The target is a cupin domain-containing protein from Pseudomonadota.

Target sequence: MSTPNPTQADHGTTAPRAFIAPAQLMNWNDLPREKMRPGIERAGFGGDHVLCQFAWVQPGATLRPHSHDFDQLVVVVEGECIFHVGGVPHACRPGSLLRVPPHTEHYIEVVGDKPVFEIDLFAPVREDYAHLMDHQREPAA

Starting nanobody, numbered sequentially along its chain: QVQLVESGGGLVQAGGSLRLSCAASGFTSDIIMNAWYRQAPGKEREWVAAILDAFGITKYADSVKGRFTISRDNAKNTVYLQMNSLKPEDTAVYYCYVESVGNYWGQGTQVTVSA

A model of the two together, with the target as the first chain:
């Protein structure tokens, strides 16, 4: 039992709402997208322990360096970009794989005039991105 | 067998110039990036300059912009770092770095800039 209030039912079990189905099949083109910033759209798909963030980045989009305390794996699917990791530029093109270490500032810079489509993988699920999986879960009561 | 051999280090007075070379051999896949790093005594290794070979773009750390130039001679498979207006704080061991089907480091070459 949850110990903070032993006389109550464990309503404090914060297990996420159940997924709509035991297995879920989708295409990333059908995921609901949110506008993160001008020129940047994103979507999410994941499970209990892993999150994929899908990002579509337009040329000239304004990007802020950020960091986090988990590994991030980047997969570049379309377009060309420079991924800055700890201030070091890495040339990325379709098929590029990049590991971003924990606590390392990073951001993307689009090269040329084509949009970039890239996937970010996080484990465990980032709390600040967990809403990107709401479409996979039962509606709140 | 992949080898990276740096050369061109030495002692120089502040305001002087040096040109570092990194000769690469044994690569069986395209080189994605060539870079220089440096490490001063008691400090962490830091990135200095890169050629993003895939894009033909050069990038520099803020501390060296306008003073250092990275370039490549494809015929010799050699990357250069031209270092001008050298300062005592540029004193470090300079390492060549290559991204290809792996990540490769040279042995380092000492650069010492006296006041």

All structures and binding outcomes here are predictions drawn from modeled interfaces, not measurements.

The first mutant carries M33F in the binder's CDR1. Met33 has no assignable contacts, because the starting design cannot be placed reliably on the target. Predicted binding is reduced. The placement stays uncertain, leaving no structural explanation, and the starting design remains the baseline.

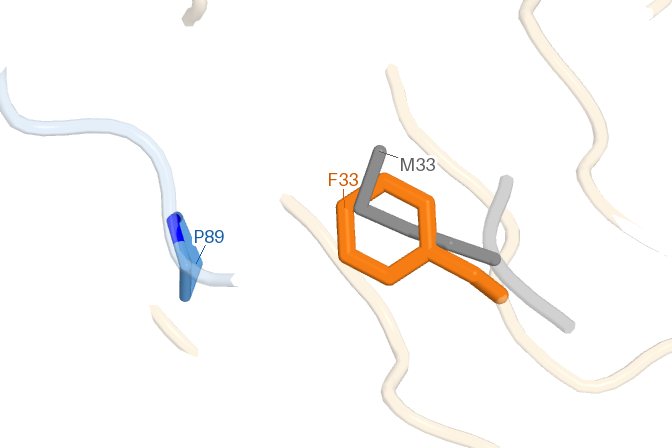
M33F near target Pro89, with the old side chain gray, the new one orange and the target's residues blue. Throughout, dashed lines are the polar contacts of just the one model drawn; the text counts only contacts that most of the models share.

The neighboring change, I32P, replaces an isoleucine whose partners are equally undefined. It is predicted to improve binding and becomes the baseline. The binder now adopts a credible pose, with Pro32 grazing target Ala91 and Arg93. So light a contact suggests that proline helps mainly by shaping the loop.

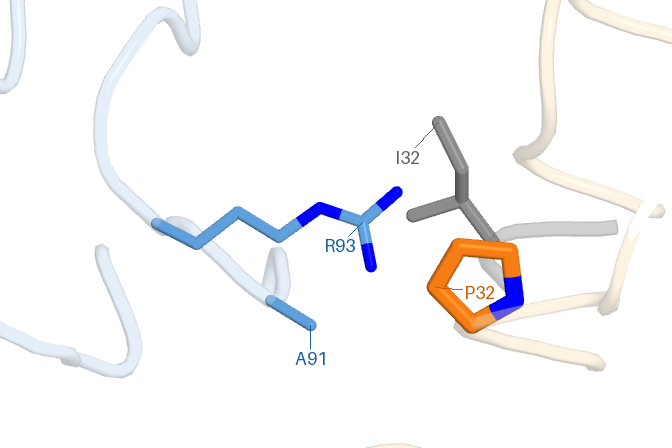
I32P with target Ala91 and Arg93.

P32M exchanges that ring, and its faint contact with Ala91 and Arg93, for a long, flexible side chain. Predicted affinity is higher, and Met32 is carried forward. It rests against both target residues, probably because it can reach the alanine's methyl group and the arginine's hydrocarbon stem. Elsewhere in the binder, Leu52 gains contact with Ala91, while Ile57 leaves target Ile82 and Val111.

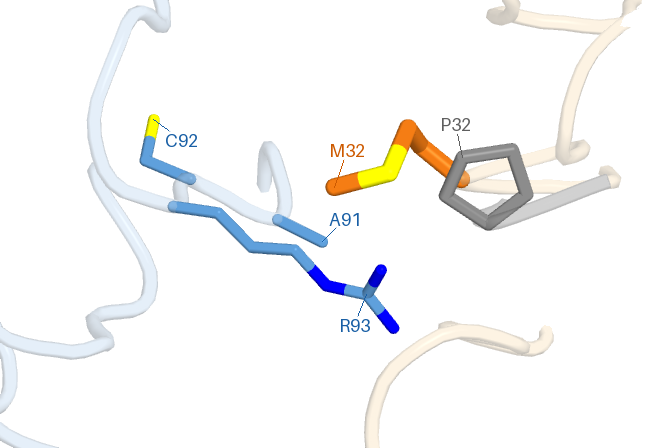
P32M with target Ala91, Cys92 and Arg93.

In CDR2, A54I enlarges a residue that only brushes target Ala91. By the model, this mutant is less likely to bind, so Ala54 stays. Ile54 meets target Ile82, Ala91 and Val111, and other contacts appear, including a salt bridge from binder Asp53 to Arg93. However, binder Met32 loses Ala91, and binder Phe55 loses target Glu80 and Cys81. The added bulk seems to displace more valuable packing than it supplies.

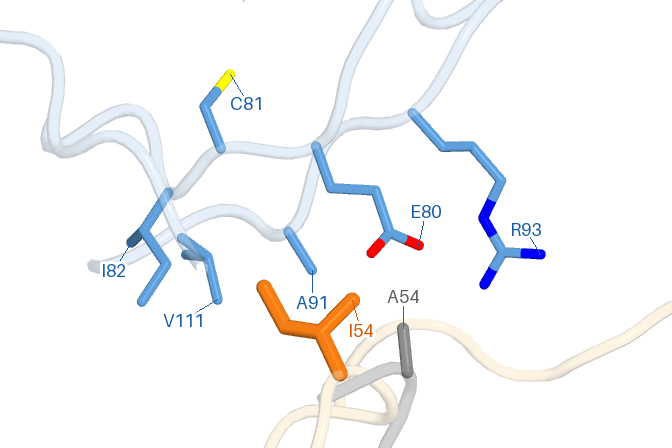
A54I with target Glu80, Cys81, Ile82, Ala91, Arg93 and Val111.

D30Q removes the charge from a CDR1 aspartate that forms a salt bridge with target Arg93. Predicted binding is essentially unchanged, and the baseline keeps Asp30. Gln30 hydrogen-bonds to the same arginine, so a neutral polar partner appears to serve about as well as an acidic one.

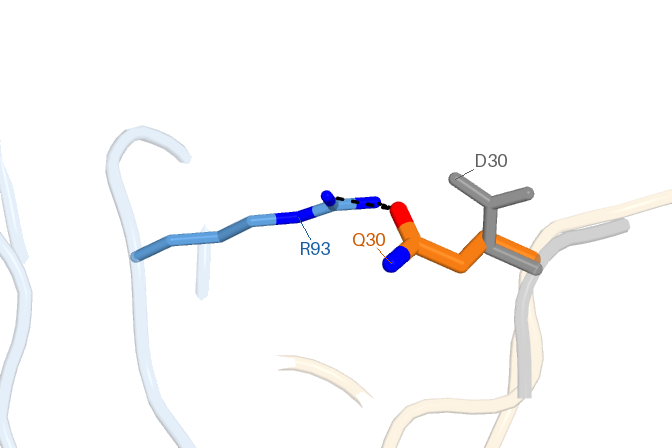
D30Q with target Arg93.

D30K instead reverses the charge of the aspartate paired with Arg93. Predicted affinity is much lower, and the change is discarded. Lys30 puts a positive charge beside the target's arginine, and the likely repulsion outweighs a regained contact between binder Ile57 and target Val111.

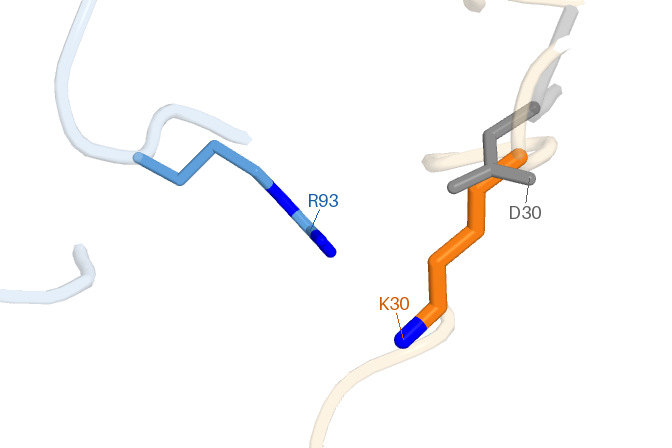
D30K with target Arg93.

With M32V, a short, branched residue replaces the methionine lying against target Ala91 and Arg93. The change is predicted to impair binding, and Met32 is retained. Valine only skims those residues, and binder Asp30 loses its salt bridge to Arg93. Hydrophobic character is apparently not enough here without reach.

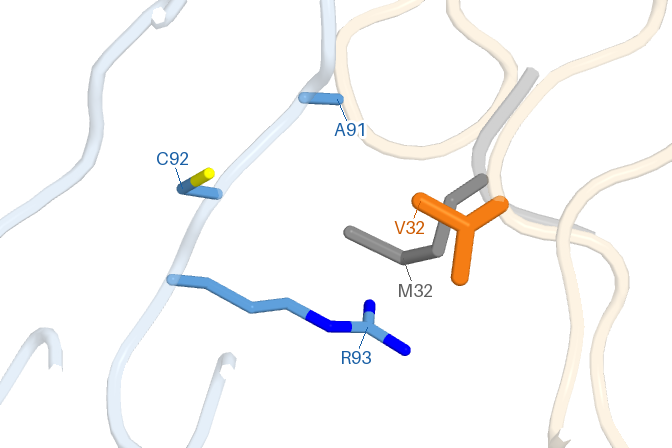
M32V with target Ala91, Cys92 and Arg93.

F55N alters the CDR2 phenylalanine that covers target Glu80, Cys81, Ile82, Ala91 and Val111. The mutant is far less likely to bind, by the model, and is set aside. No reliable pose remains. A small polar amide is presumably a poor substitute for a broad ring on this largely nonpolar patch.

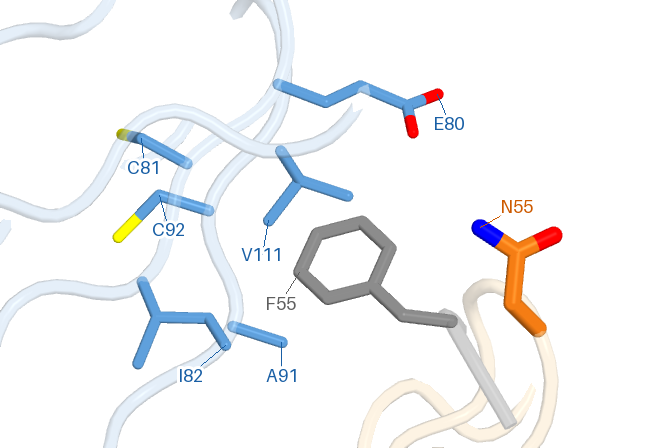
F55N with target Glu80, Cys81, Ile82, Ala91, Cys92 and Val111.

N34T changes a CDR1 residue that has no persistent contact with the target. Predicted binding is improved, and this mutant becomes the baseline. Thr34 makes no lasting contact either, so the interface does not explain the gain. Threonine's preference for extended backbone conformations may help support the loop.

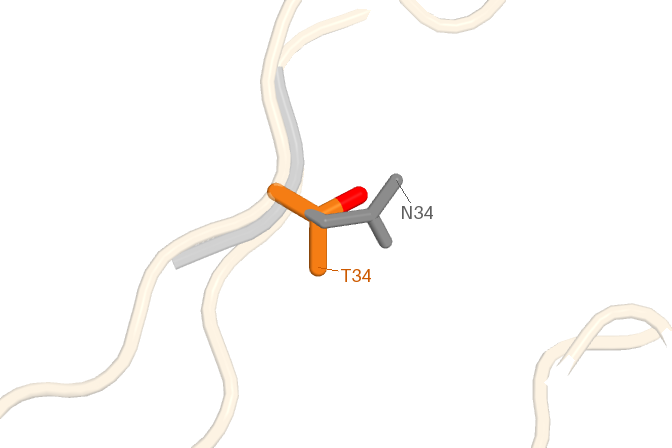
N34T, with no target residue close enough to be drawn.

The next mutant combines D30Q, at the salt bridge to target Arg93, with V101A, at a CDR3 position that makes no stable target contact. Together they are predicted to improve binding, and both enter the baseline. Gln30 again hydrogen-bonds to Arg93, while Ala101 finds no steady partner. The earlier neutral result for D30Q points toward V101A, but that change is not tested alone, and the contacts do not account for the benefit.

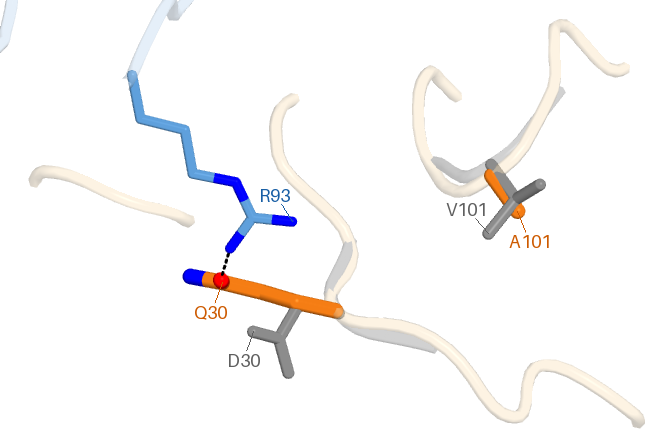
D30Q and V101A, with target Arg93.

Another pair joins L52Y in CDR2 with E99G in CDR3. Leu52 sits against target Ile82, Pro89 and Ala91, while Glu99 both hydrogen-bonds to target His90 and lies along it. Predicted binding is sharply reduced, and neither change is kept. The model can no longer settle on a pose. Tyrosine may crowd the leucine's site, and glycine has no side chain to offer the histidine, but this mutant cannot separate the two effects.

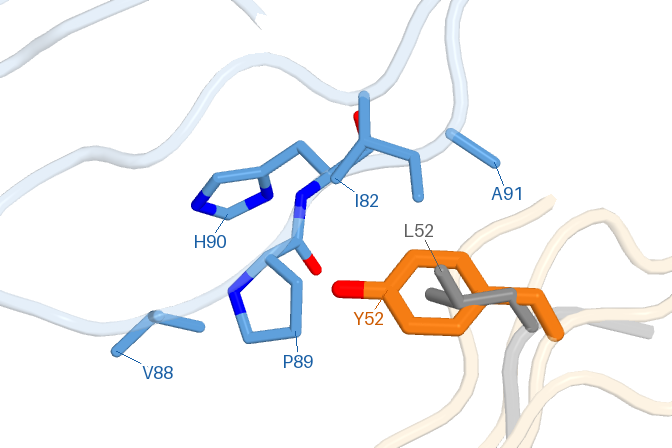
L52Y laid onto the earlier design's pose, with target Ile82, Val88, Pro89, His90 and Ala91.

L52I keeps the size and nonpolar character of the residue touching Ile82, Pro89 and Ala91, but moves its branch point. Predicted affinity is lower, so the baseline stands. Ile52 reaches the same target residues, yet binder Phe55 loses Cys81. Branching close to the backbone may shift the loop enough to unseat part of the ring.

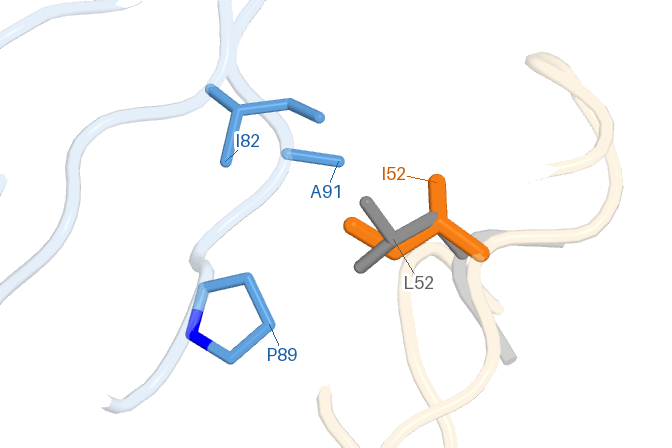
L52I with target Ile82, Pro89 and Ala91.

F55E puts a carboxylate in place of the ring spanning the target patch from Glu80 to Ala91 and Val111. It is predicted to impair binding severely and is dropped. Glu55 holds no lasting contact, binder Leu52 loses Ala91, and the salt bridge between binder Lys59 and target Glu109 disappears. A negative charge is probably unwelcome on a nonpolar surface bordered by Glu80.

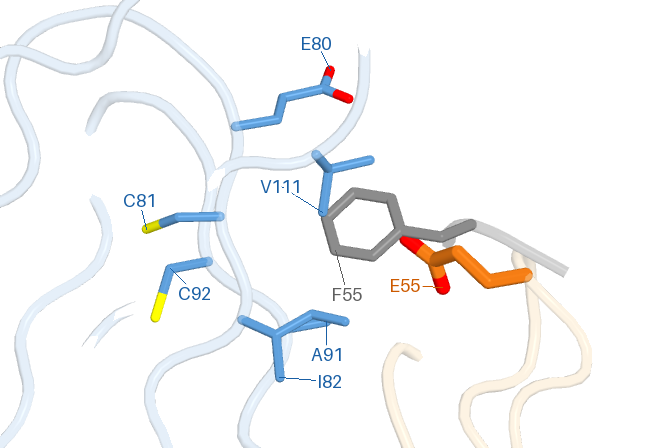
F55E with target Glu80, Cys81, Ile82, Ala91, Cys92 and Val111.

E99T shortens and neutralizes the glutamate that engages target His90. Predicted binding is greatly reduced, and Glu99 stays. Threonine keeps neither the hydrogen bond nor the packing, suggesting that a short hydroxyl side chain cannot replace glutamate's reach and carboxylate. Losing Glu99 could therefore explain much of the earlier result for L52Y with E99G.

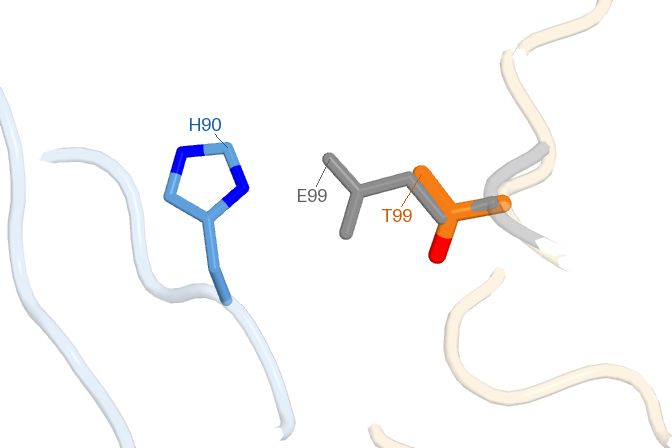
E99T with target His90.

F55L offers an aliphatic side chain where phenylalanine contacts target Glu80, Cys81, Ile82, Ala91 and Val111. By the model, the mutant is less likely to bind and is not adopted, though the penalty is smaller than with asparagine or glutamate. Leu55 holds on to Ile82 and Val111 only. Nonpolar character seems to preserve part of the interaction, while full coverage takes the larger ring.

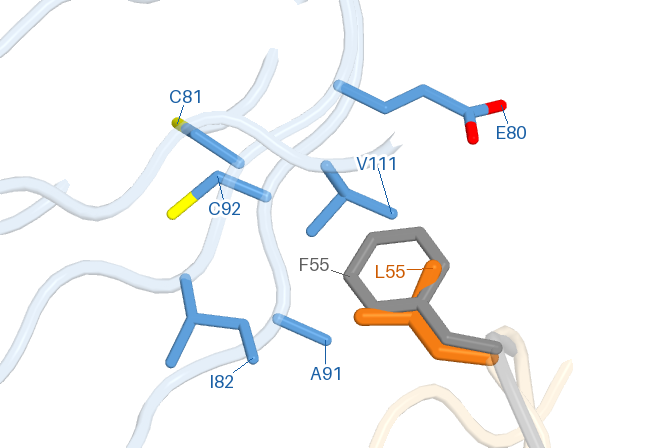
F55L with target Glu80, Cys81, Ile82, Ala91, Cys92 and Val111.

A50D introduces an acid at a CDR2 alanine in light contact with target Pro89. Predicted affinity is lower, and Ala50 is retained. Asp50 presses more closely against the proline, but binder Trp47 loses target Gly87. Proline offers a carboxylate no hydrogen-bond donor, so the closer contact probably fails to repay the cost of shielding the charge from water.

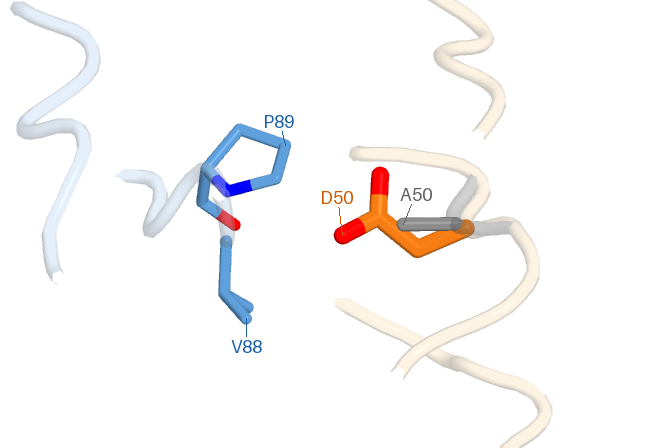
A50D with target Val88 and Pro89.

Q30R and M32L together alter the glutamine hydrogen-bonded to target Arg93 and the methionine resting on Ala91 and Arg93. The pair is predicted to impair binding and is not carried forward. Arg30 brings a like charge near Arg93, recalling lysine, while Leu32 makes only glancing contact, recalling valine. Either or both may be responsible.

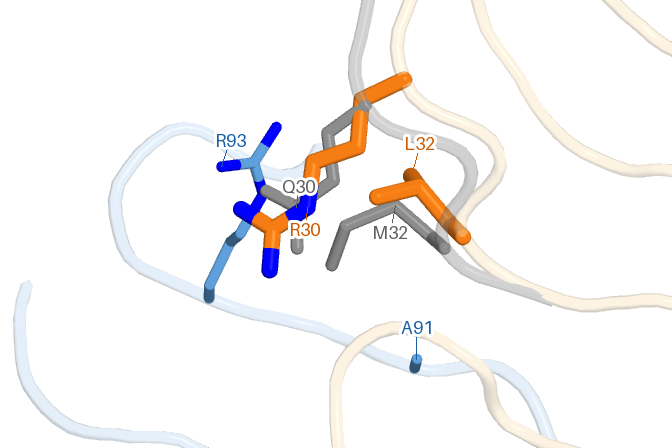
Q30R and M32L with target Ala91 and Arg93.

The best design overall is the baseline carrying D30Q, I32M, N34T and V101A. Its predicted binding is far better than that of the starting design, and its interface is modeled with confidence.

Final sequence: QVQLVESGGGLVQAGGSLRLSCAASGFTSQIMMTAWYRQAPGKEREWVAAILDAFGITKYADSVKGRFTISRDNAKNTVYLQMNSLKPEDTAVYYCYVESAGNYWGQGTQVTVSA

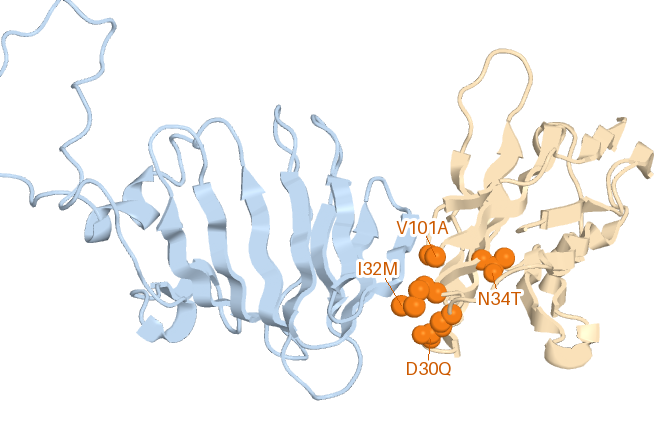
The whole final complex, with the target pale blue, the binder pale orange and the side chains that differ from the start as orange spheres.

For this target, the predictions favor a closely fitted nonpolar surface over its strands, supported by specific polar partners. Binder position 55 does best with a broad aromatic ring over target Glu80, Cys81, Ile82, Ala91 and Val111, and position 52 with leucine against Ile82, Pro89 and Ala91. Position 32 favors a long, unbranched methionine reaching Ala91 and Arg93. Among the polar sites, position 99 favors glutamate for His90, and position 30 accepts glutamine or aspartate for Arg93.

The binder's framework residues Tyr37 and Trp47 extend the modeled interface over target Gly87, Val88 and Pro89, and its Lys59 touches Pro89 and pairs with Glu109, though none of these is varied. Thr34 and Ala101 belong to the favored design without contacting the target steadily.

The predictions argue against positive charge at binder position 30, polar or smaller residues at 55, short side chains at 32 or 99, isoleucine at 52, and a bulkier or charged replacement for the alanines at 54 and 50, respectively. A new contact tends to disappoint when it costs the neighbors their fit.